# Substitutions in a nanobody against a Clostridium celatum DUF2969 protein

The nanobody covers a surface of the DUF2969 domain-containing protein from *Clostridium celatum* where a largely hydrophobic helix lies beside a strand, bordered by loops bearing charged residues. Nothing here has been assayed: the structures and all effects on binding are model predictions.

Target: MAVTKTFETKALSIEVETDTDNDGNPIYSKKTIGKVKENADPEKIGAVVTVIEDVLDKDTRYFYLTEVSKLQQN

Starting nanobody: QVQLQESGGGLVQAGGSLRLSCKASGISEDIDFTTWYRQAPGKERELVALILKTGGGGTVDSVKGRFTISRDNVQNTVYLEMNNLKPEDTAVYYCNALDLADFEDYWGQGTQVTVSS

Co-folded model of the target and the binder:
Amino acid sequence: MAVTKTFETKALSIEVETDTDNDGNPIYSKKTIGKVKENADPEKIGAVVTVIEDVLDKDTRYFYLTEVSKLQQN
Amino acid sequence: QVQLQESGGGLVQAGGSLRLSCKASGISEDIDFTTWYRQAPGKERELVALILKTGGGGTVDSVKGRFTISRDNVQNTVYLEMNNLKPEDTAVYYCNALDLADFEDYWGQGTQVTVSS
């Protein structure tokens, strides 16, 4: 019953406005920017986010780090 | 190692257009996003435009509506189309490429854009 968790990927994503609902409210979609290392420096990630926010003219909301890991039974 | 080469600069009259190219070569790689900067004499280098490998990009407010950034993934080339050019757009334009995996960025040598009044 032992389970091993093995890191596979970590991705940086941003929510960007892609549509509006019937009431005119924005609908956001998650867009992957790229992959980072498991131990990527949060300050370097923050610097990248700042540049993207400053230039990317679409309404943006949250940035995400999404980690995917394999689970294996031993 | 990524190598970047800018091209397409030159002398143009105010109101004219130029298309800059930033071609990546040397190492086959996935650059996650490319940024254009410019530096006028006696001024600090300033951000102009950004394009993501996964699509989407933008320009800073001062060039909004006049500059357009695009990407050709087959050619590994990013373009900056500059329309309705003004003398204040005169600068050396640099492209920067970033690989998020190791946060390594790479710079081209720059291309001069001169807009005469």
């Amino acid at each position: 019953m032992a389970v091993t968790k093995t890191f596979e990927t970590k991705a940086l994503s941003i929510e960007v406005e892609t549509d509006t609902d019937n009431d005119g409210n924005p609908i956001y979609s998650k867009k992957t920017i790229g992959k980072v290392k498991e131990n990527a420096d949060p300050e370097k990630i923050g610097a990248v986010v700042t540049v993207i926010e400053d230039v990317l003219d679409k309404d943006t909301r949250y940035f995400y780090l999404t980690e995917v890991s394999k689970l294996q039974q031993n | 190692q990524v190598q970047l080469q800018e091209s397409g600069g030159g002398l143009v009259q105010a109101g004219g257009s130029l298309r800059l190219s930033c071609k990546a070569s040397g190492i086959s790689e996935d650059i996650d996003f490319t940024t254009w900067y410019r530096q006028a004499p006696g001024k600090e280098r300033e951000l102009v435009a950004l394009i993501l490998k996964t699509g989407g990009g933008g320009t800073v407010d001062s060039v909004k509506g006049r500059f357009t950034i695009s990407r050709d993934n087959v050619q590994n080339t990013v373009y900056l189309e500059m329309n309705n050019l003004k003398p204040e757009d005169t600068a050396v334009y640099y492209c920067n490429a970033l690989d998020l995996a190791d946060f390594e960025d790479y710079w081209g040598q720059g291309t001069q854009v001169t807009v005469s009044s």

Numbering is sequential along each chain, with no antibody scheme applied. Substitutions are always in the binder, and each mutant is built on the current lead, initially the starting nanobody.

## Alanine in place of Leu52, isoleucine in place of Ala101

Leu52 in CDR2 grazes target Lys31, Ile33 and Ile52, while Ala101 in CDR3 grazes target Lys35 to Lys37. Predicted affinity decreases sharply after these substitutions. No reliable pose emerges, so the cause is unclear.

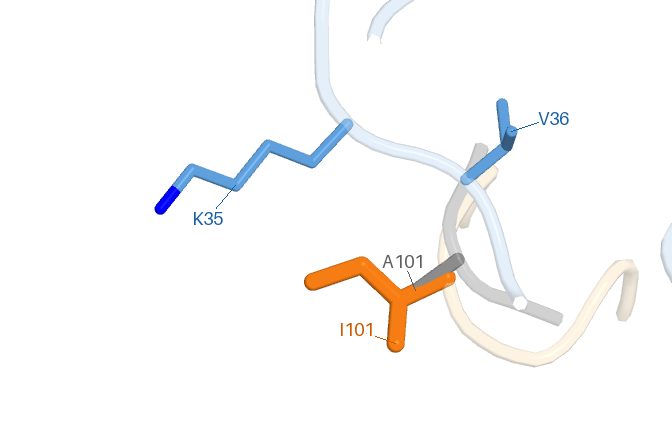
Isoleucine (orange) in place of Ala101 (gray), near target Lys35 and Val36 (blue). Throughout, dashed lines are the polar contacts of just the one model drawn; the text counts only contacts that most of the models share.

## Alanine in place of Asp30, aspartate in place of Thr54, serine in place of Gly58

Asp30 in CDR1 has no stable partner. In CDR2, Thr54 hydrogen-bonds to target Thr32's backbone and Gly58 skims target Val55 and Leu56. This mutant's predicted affinity falls. Asp54 loses the hydrogen bond, a possible cause, since the other positions gain no contacts and lose none.

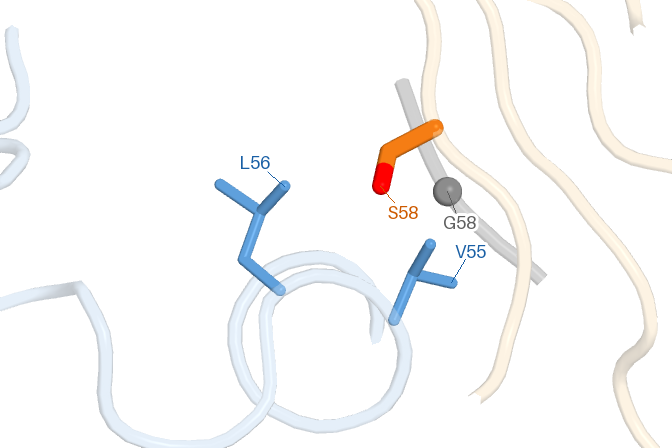
Serine in place of Gly58, near target Val55 and Leu56.

## Methionine in place of Thr54, phenylalanine in place of Thr59, glutamine in place of Leu100

Thr54 bonds to the target strand, Thr59 in CDR2 brushes target Val55, and Leu100 in CDR3 rests against target Ile33, Gly34 and Val48. I read the prediction as a large loss for binding. No dependable pose results. Polar glutamine may suit this hydrophobic spot poorly, but its effect is not isolated.

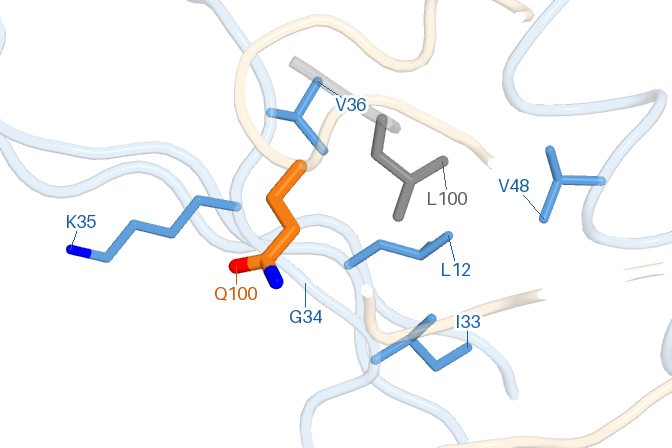
Glutamine in place of Leu100, with target Leu12, Ile33 and Val48.

## Tryptophan in place of Phe103

Phe103 in CDR3 lies against target Ala40, Lys44, Ile45 and Val48. Modelled binding moves downward. Trp103 loses Ala40, while binder Leu100 leaves target Ile33 and Gly34, and binder Leu50 leaves target Val51. The larger ring probably displaces its neighbours.

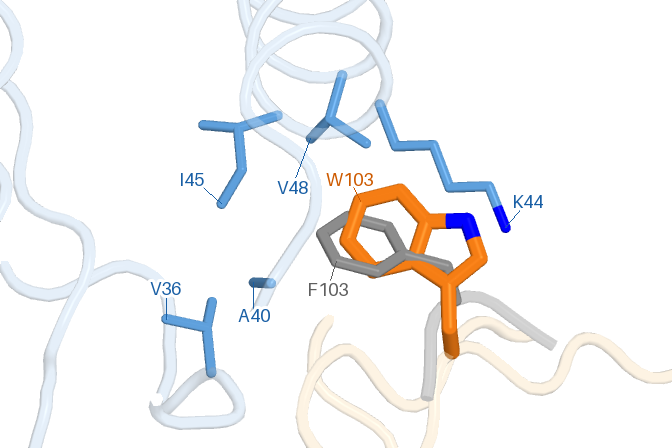
Tryptophan in place of Phe103, with target Ala40, Lys44, Ile45 and Val48.

## Methionine in place of Gly57

Gly57 in CDR2 only skims target Leu56 and Asp57. Predicted binding is essentially indistinguishable from that of the current lead, which is retained. Met57 forms a main-chain hydrogen bond with target Asp57, perhaps offset by binder Phe103 losing target Ala40.

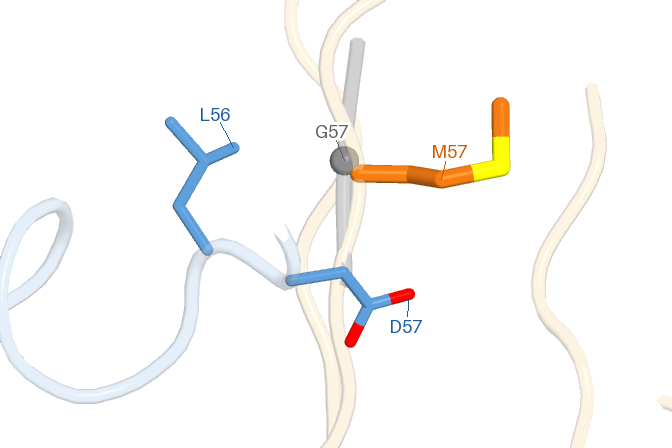
Methionine in place of Gly57, beside target Leu56 and Asp57.

## Leucine in place of Phe33, arginine in place of Gly56, isoleucine in place of Gly57

Phe33 in CDR1 contacts target Val48. Gly56 in CDR2 grazes target Lys31 and Leu56, and Gly57 target Leu56 and Asp57. In a word, the prediction is worse. Arg56 reaches target Val16 and binder Leu98 gains target Val48, but Leu33 scarcely meets that valine and binder Thr54 loses its hydrogen bond. Arginine may also be unwelcome near target Lys31.

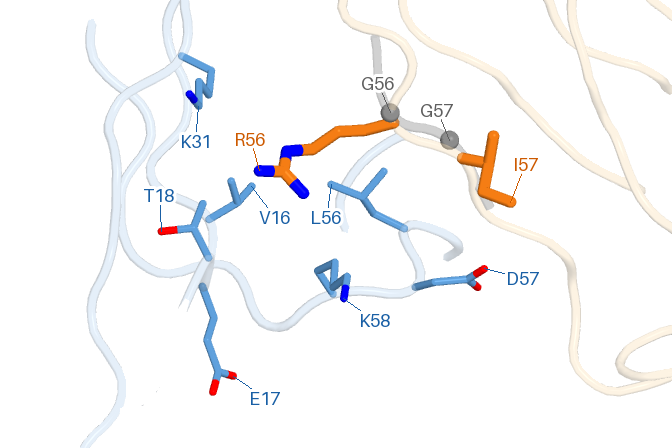
Arginine in place of Gly56 and isoleucine in place of Gly57, with target Val16, Lys31 and Leu56.

## Tyrosine in place of Phe33

Phe33 meets the target helix at Val48. Predicted affinity increases, and this mutant becomes the current lead. Tyr33 keeps Val48 and adds target Ile52, although binder Leu50 loses target Val51. The longer aromatic side chain may fit the helix better; no hydrogen bond to the target explains the gain.

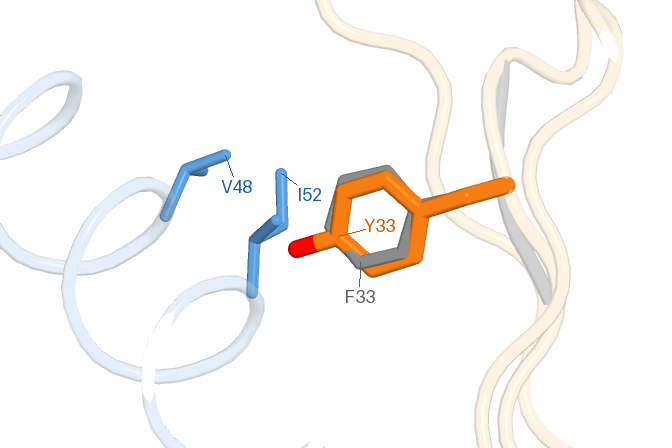
Tyrosine in place of Phe33, against target Val48 and Ile52.

## Aspartate in place of Gly56, methionine in place of Gly57, leucine in place of Phe103

Gly56 grazes target Lys31 and Leu56, Gly57 now shares a main-chain bond with target Asp57, and Phe103 covers target Ala40, Lys44, Ile45 and Val48. Computed affinity rises, and all three substitutions are carried forward.

Asp56 forms a salt bridge with target Lys31 and contacts target Leu56. Met57 preserves the main-chain bond, and Leu103 gives up only Val48. Binder Leu52 settles against target Ile52 and Leu56, and binder Thr54 against target Lys31. Charge pairing that seats CDR2 is a plausible explanation, though untested alone.

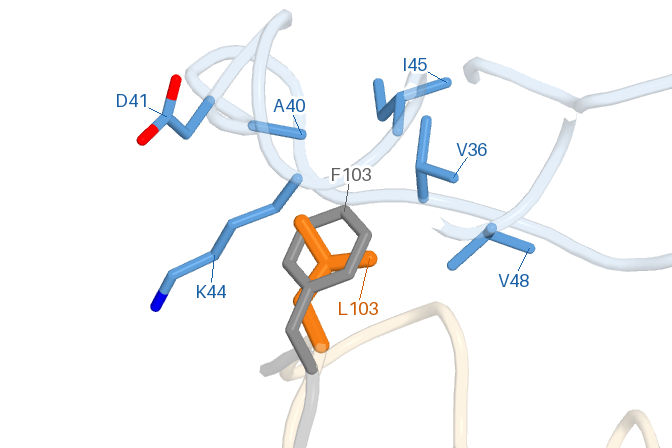
Leucine in place of Phe103, with target Ala40, Lys44 and Ile45.

## Glutamate in place of Asp32, phenylalanine in place of Leu52

Asp32 in CDR1 skirts target Ile33 to Lys35, and Leu52 sits against target Ile52 and Leu56. I take the predicted result as a severe loss, and the current lead stands. The complex cannot be placed with confidence. Both side chains grow, so crowding is conceivable.

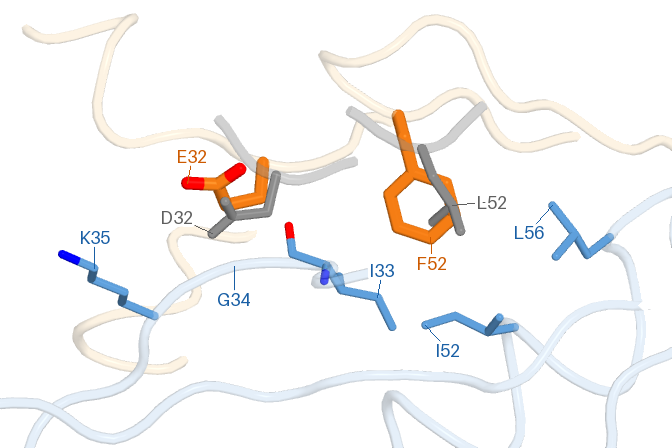
Phenylalanine in place of Leu52 and glutamate in place of Asp32, near target Ile33, Lys35, Ile52 and Leu56.

## Serine in place of Leu50

Leu50 in CDR2 spans target Val51, Ile52 and Val55. According to the model, binding declines. Ser50 retains only Val55, and binder Tyr33 loses target Val48. A small polar residue probably leaves this hydrophobic face poorly covered.

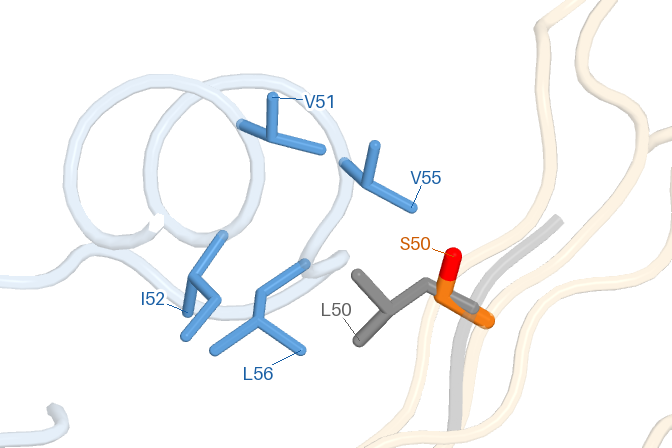
Serine in place of Leu50, facing target Val51, Ile52 and Val55.

## Asparagine in place of Leu98, phenylalanine in place of Ala101

In CDR3, Leu98 contacts target Val48, and Ala101 shares a main-chain bond with target Lys35. Predicted binding is superior, making this mutant the current lead.

Phe101 keeps that bond and lies across target Lys35, Val36 and Lys37, while binder Asp102 gains a salt bridge with Lys37. Asn98 has no lasting partner, and binder Asp56 loses target Leu56. Lysine's hydrocarbon stem suits an aromatic ring, so Phe101 is the likelier contributor, although it is not tested separately.

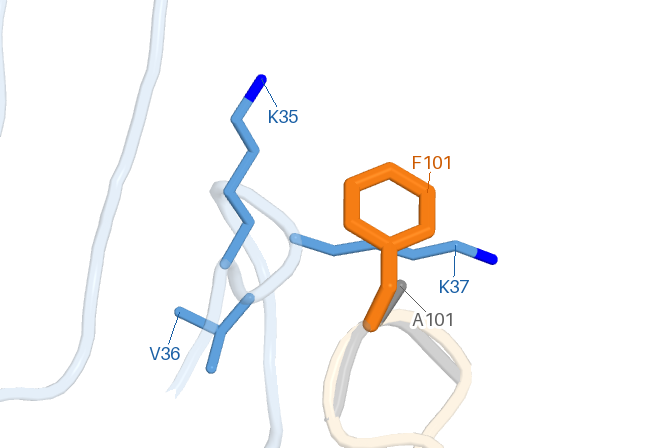
Phenylalanine in place of Ala101, along target Lys35, Val36 and Lys37.

## Lysine in place of Asp56, tryptophan in place of Gly58, leucine in place of Thr59

Asp56 pairs with target Lys31 and touches target Val16, Gly58 skims target Val55 to Asp57, and Thr59 hydrogen-bonds to target Asp57. Put briefly, predicted binding is much worse. Trp58 reaches target Val16 and Leu56, but the salt bridge and hydrogen bond vanish, and binder Leu52 and Thr54 lose their packing. Charge reversal and added bulk may together unseat CDR2.

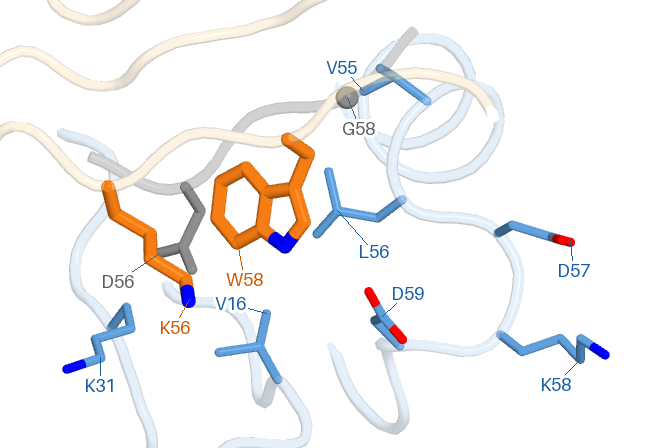
Tryptophan in place of Gly58 and lysine in place of Asp56, with target Val16, Lys31 and Leu56.

## Asparagine in place of Asp32, serine in place of Gly58, tyrosine in place of Phe101

Asp32 grazes target Ile33 and Gly34, Gly58 skims target Val55 to Asp57, and Phe101 covers target Lys35 to Lys37. Predicted affinity decreases. Tyr101 keeps the same contacts, while Asn32 and Ser58 bond to the backbones of target Ile33 and Val55, respectively. However, binder Met57 and Thr59 lose their bonds to target Asp57, which may outweigh these additions.

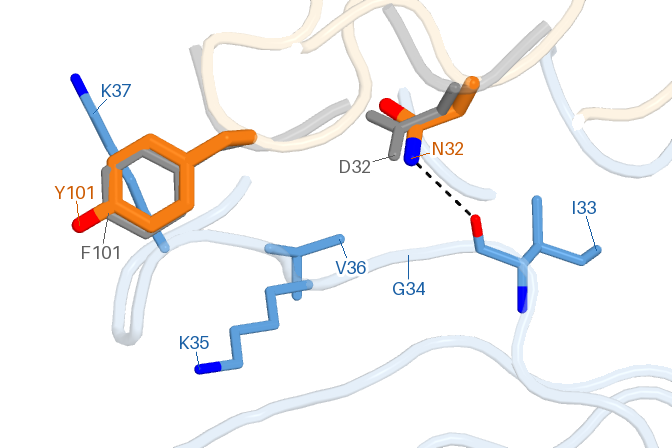
Tyrosine in place of Phe101 and asparagine in place of Asp32, along target Ile33 to Lys37.

## Histidine in place of Asp56, histidine in place of Gly58, threonine in place of Phe101

Asp56 pairs with target Lys31, Gly58 brushes target Val55 to Asp57, and Phe101 spans target Lys35 to Lys37. This mutant's computed affinity falls steeply. His58 bonds to target Val55 and Asp59, but His56 lacks the salt bridge, Thr101 packs against Lys37 alone, and binder Leu52 loses target Ile52 and Leu56. Both CDRs probably suffer.

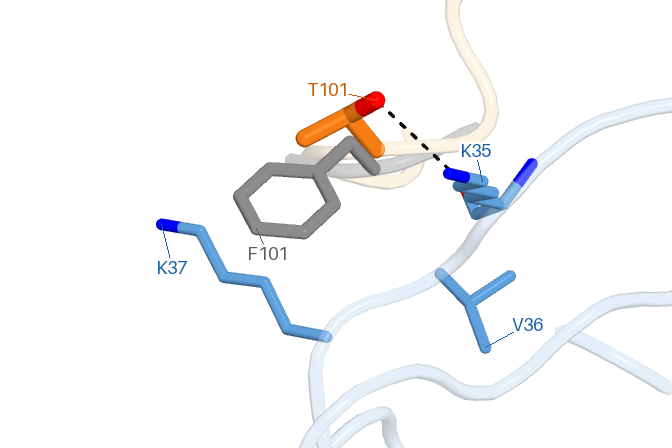
Threonine in place of Phe101, beside target Lys35, Val36 and Lys37.

## Phenylalanine in place of Leu52, serine in place of Gly58

Leu52 nestles among target Ile33, Ile52 and Leu56, with Gly58 lightly touching target Val55 to Asp57. I read the prediction as a loss. Target Leu56 now contacts Ser58 instead of residue 52, and binder Met57 loses its main-chain bond. Either larger side chain could be shifting CDR2.

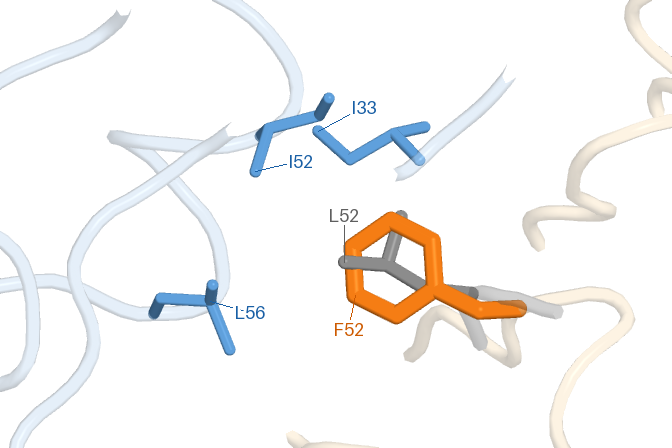
Phenylalanine in place of Leu52, among target Ile33, Ile52 and Leu56.

## Proline in place of Leu50

Leu50 covers target Val51, Ile52 and Val55. Modelled binding moves downward. Like serine, proline keeps only Val55, which binder Val60 now also meets. Since proline is nonpolar, leucine's reach seems to matter, though backbone strain may contribute.

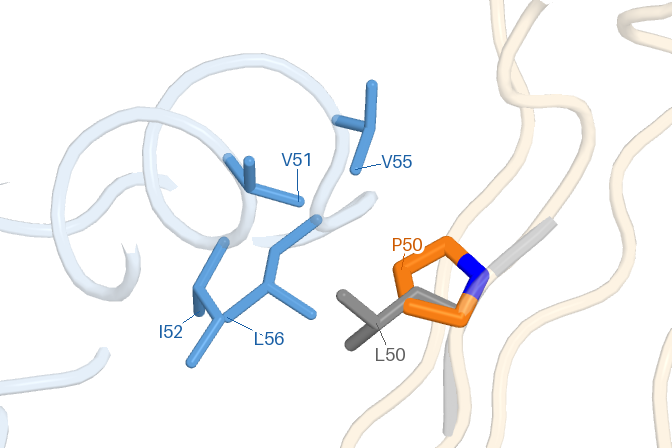
Proline in place of Leu50, facing target Val51, Ile52 and Val55.

## Aspartate in place of Thr54, glycine in place of Met57, serine in place of Gly58

Thr54 rests against target Lys31, Met57 bonds to target Asp57, and Gly58 skims target Val55 to Asp57. Predicted binding is inferior to the current lead's. Asp54 gains a salt bridge with Lys31 and Ser58 contacts target Leu56, but Gly57 disengages and binder Leu52 loses target Ile52 and Leu56. The added charge pair apparently cannot compensate.

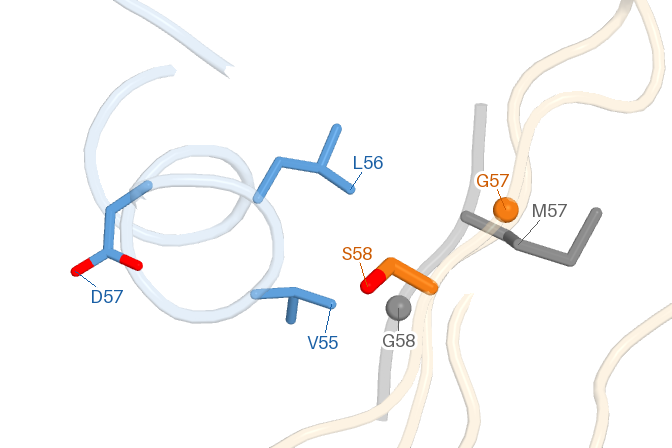
Serine in place of Gly58 and glycine in place of Met57, near target Val55, Leu56 and Asp57.

## The resulting design and its interface

The best design carries Tyr33, Asp56, Met57, Asn98, Phe101 and Leu103. It has a confidently modelled interface and is predicted to bind far better than the starting nanobody.

Final sequence: QVQLQESGGGLVQAGGSLRLSCKASGISEDIDYTTWYRQAPGKERELVALILKTGDMGTVDSVKGRFTISRDNVQNTVYLEMNNLKPEDTAVYYCNANDLFDLEDYWGQGTQVTVSS

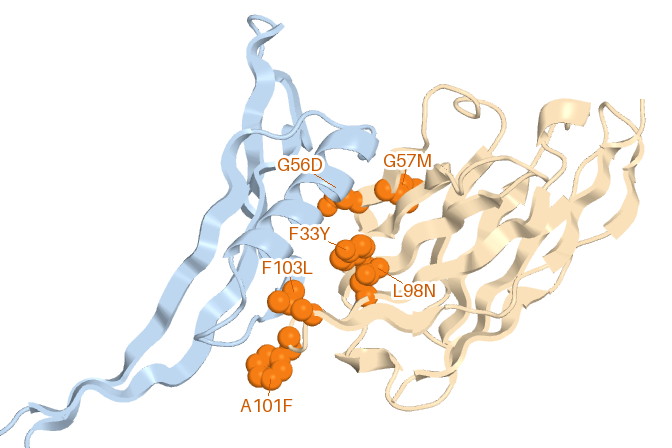
The final complex, with the target pale blue, the binder pale orange and the substituted side chains as orange spheres.

The predictions favor a hydrophobic centre, with binder Tyr33, Leu47, Leu50, Leu52 and Leu100 covering target Ile33, Leu56 and the helix from Val48 to Val55. They also favor an aromatic binder residue 101 along target Lys35 to Lys37, and leucine or phenylalanine at 103 against target Ala40 and Lys44. Around the edge, binder Asp56, Asp102 and Lys64 complement target Lys31, Lys37 and Asp57, respectively, while binder residues 57, 59 and 101 supply backbone hydrogen bonds.

The clearest things to avoid in the binder are a short side chain at 50 and tryptophan at 103, each tested alone. Positive charge at 56 and any replacement of Leu52, Thr54 or Gly58 also accompany weaker predicted binding, though only in combination with other substitutions. New contacts appear to help little when they cost the existing packing and backbone bonds of CDR2.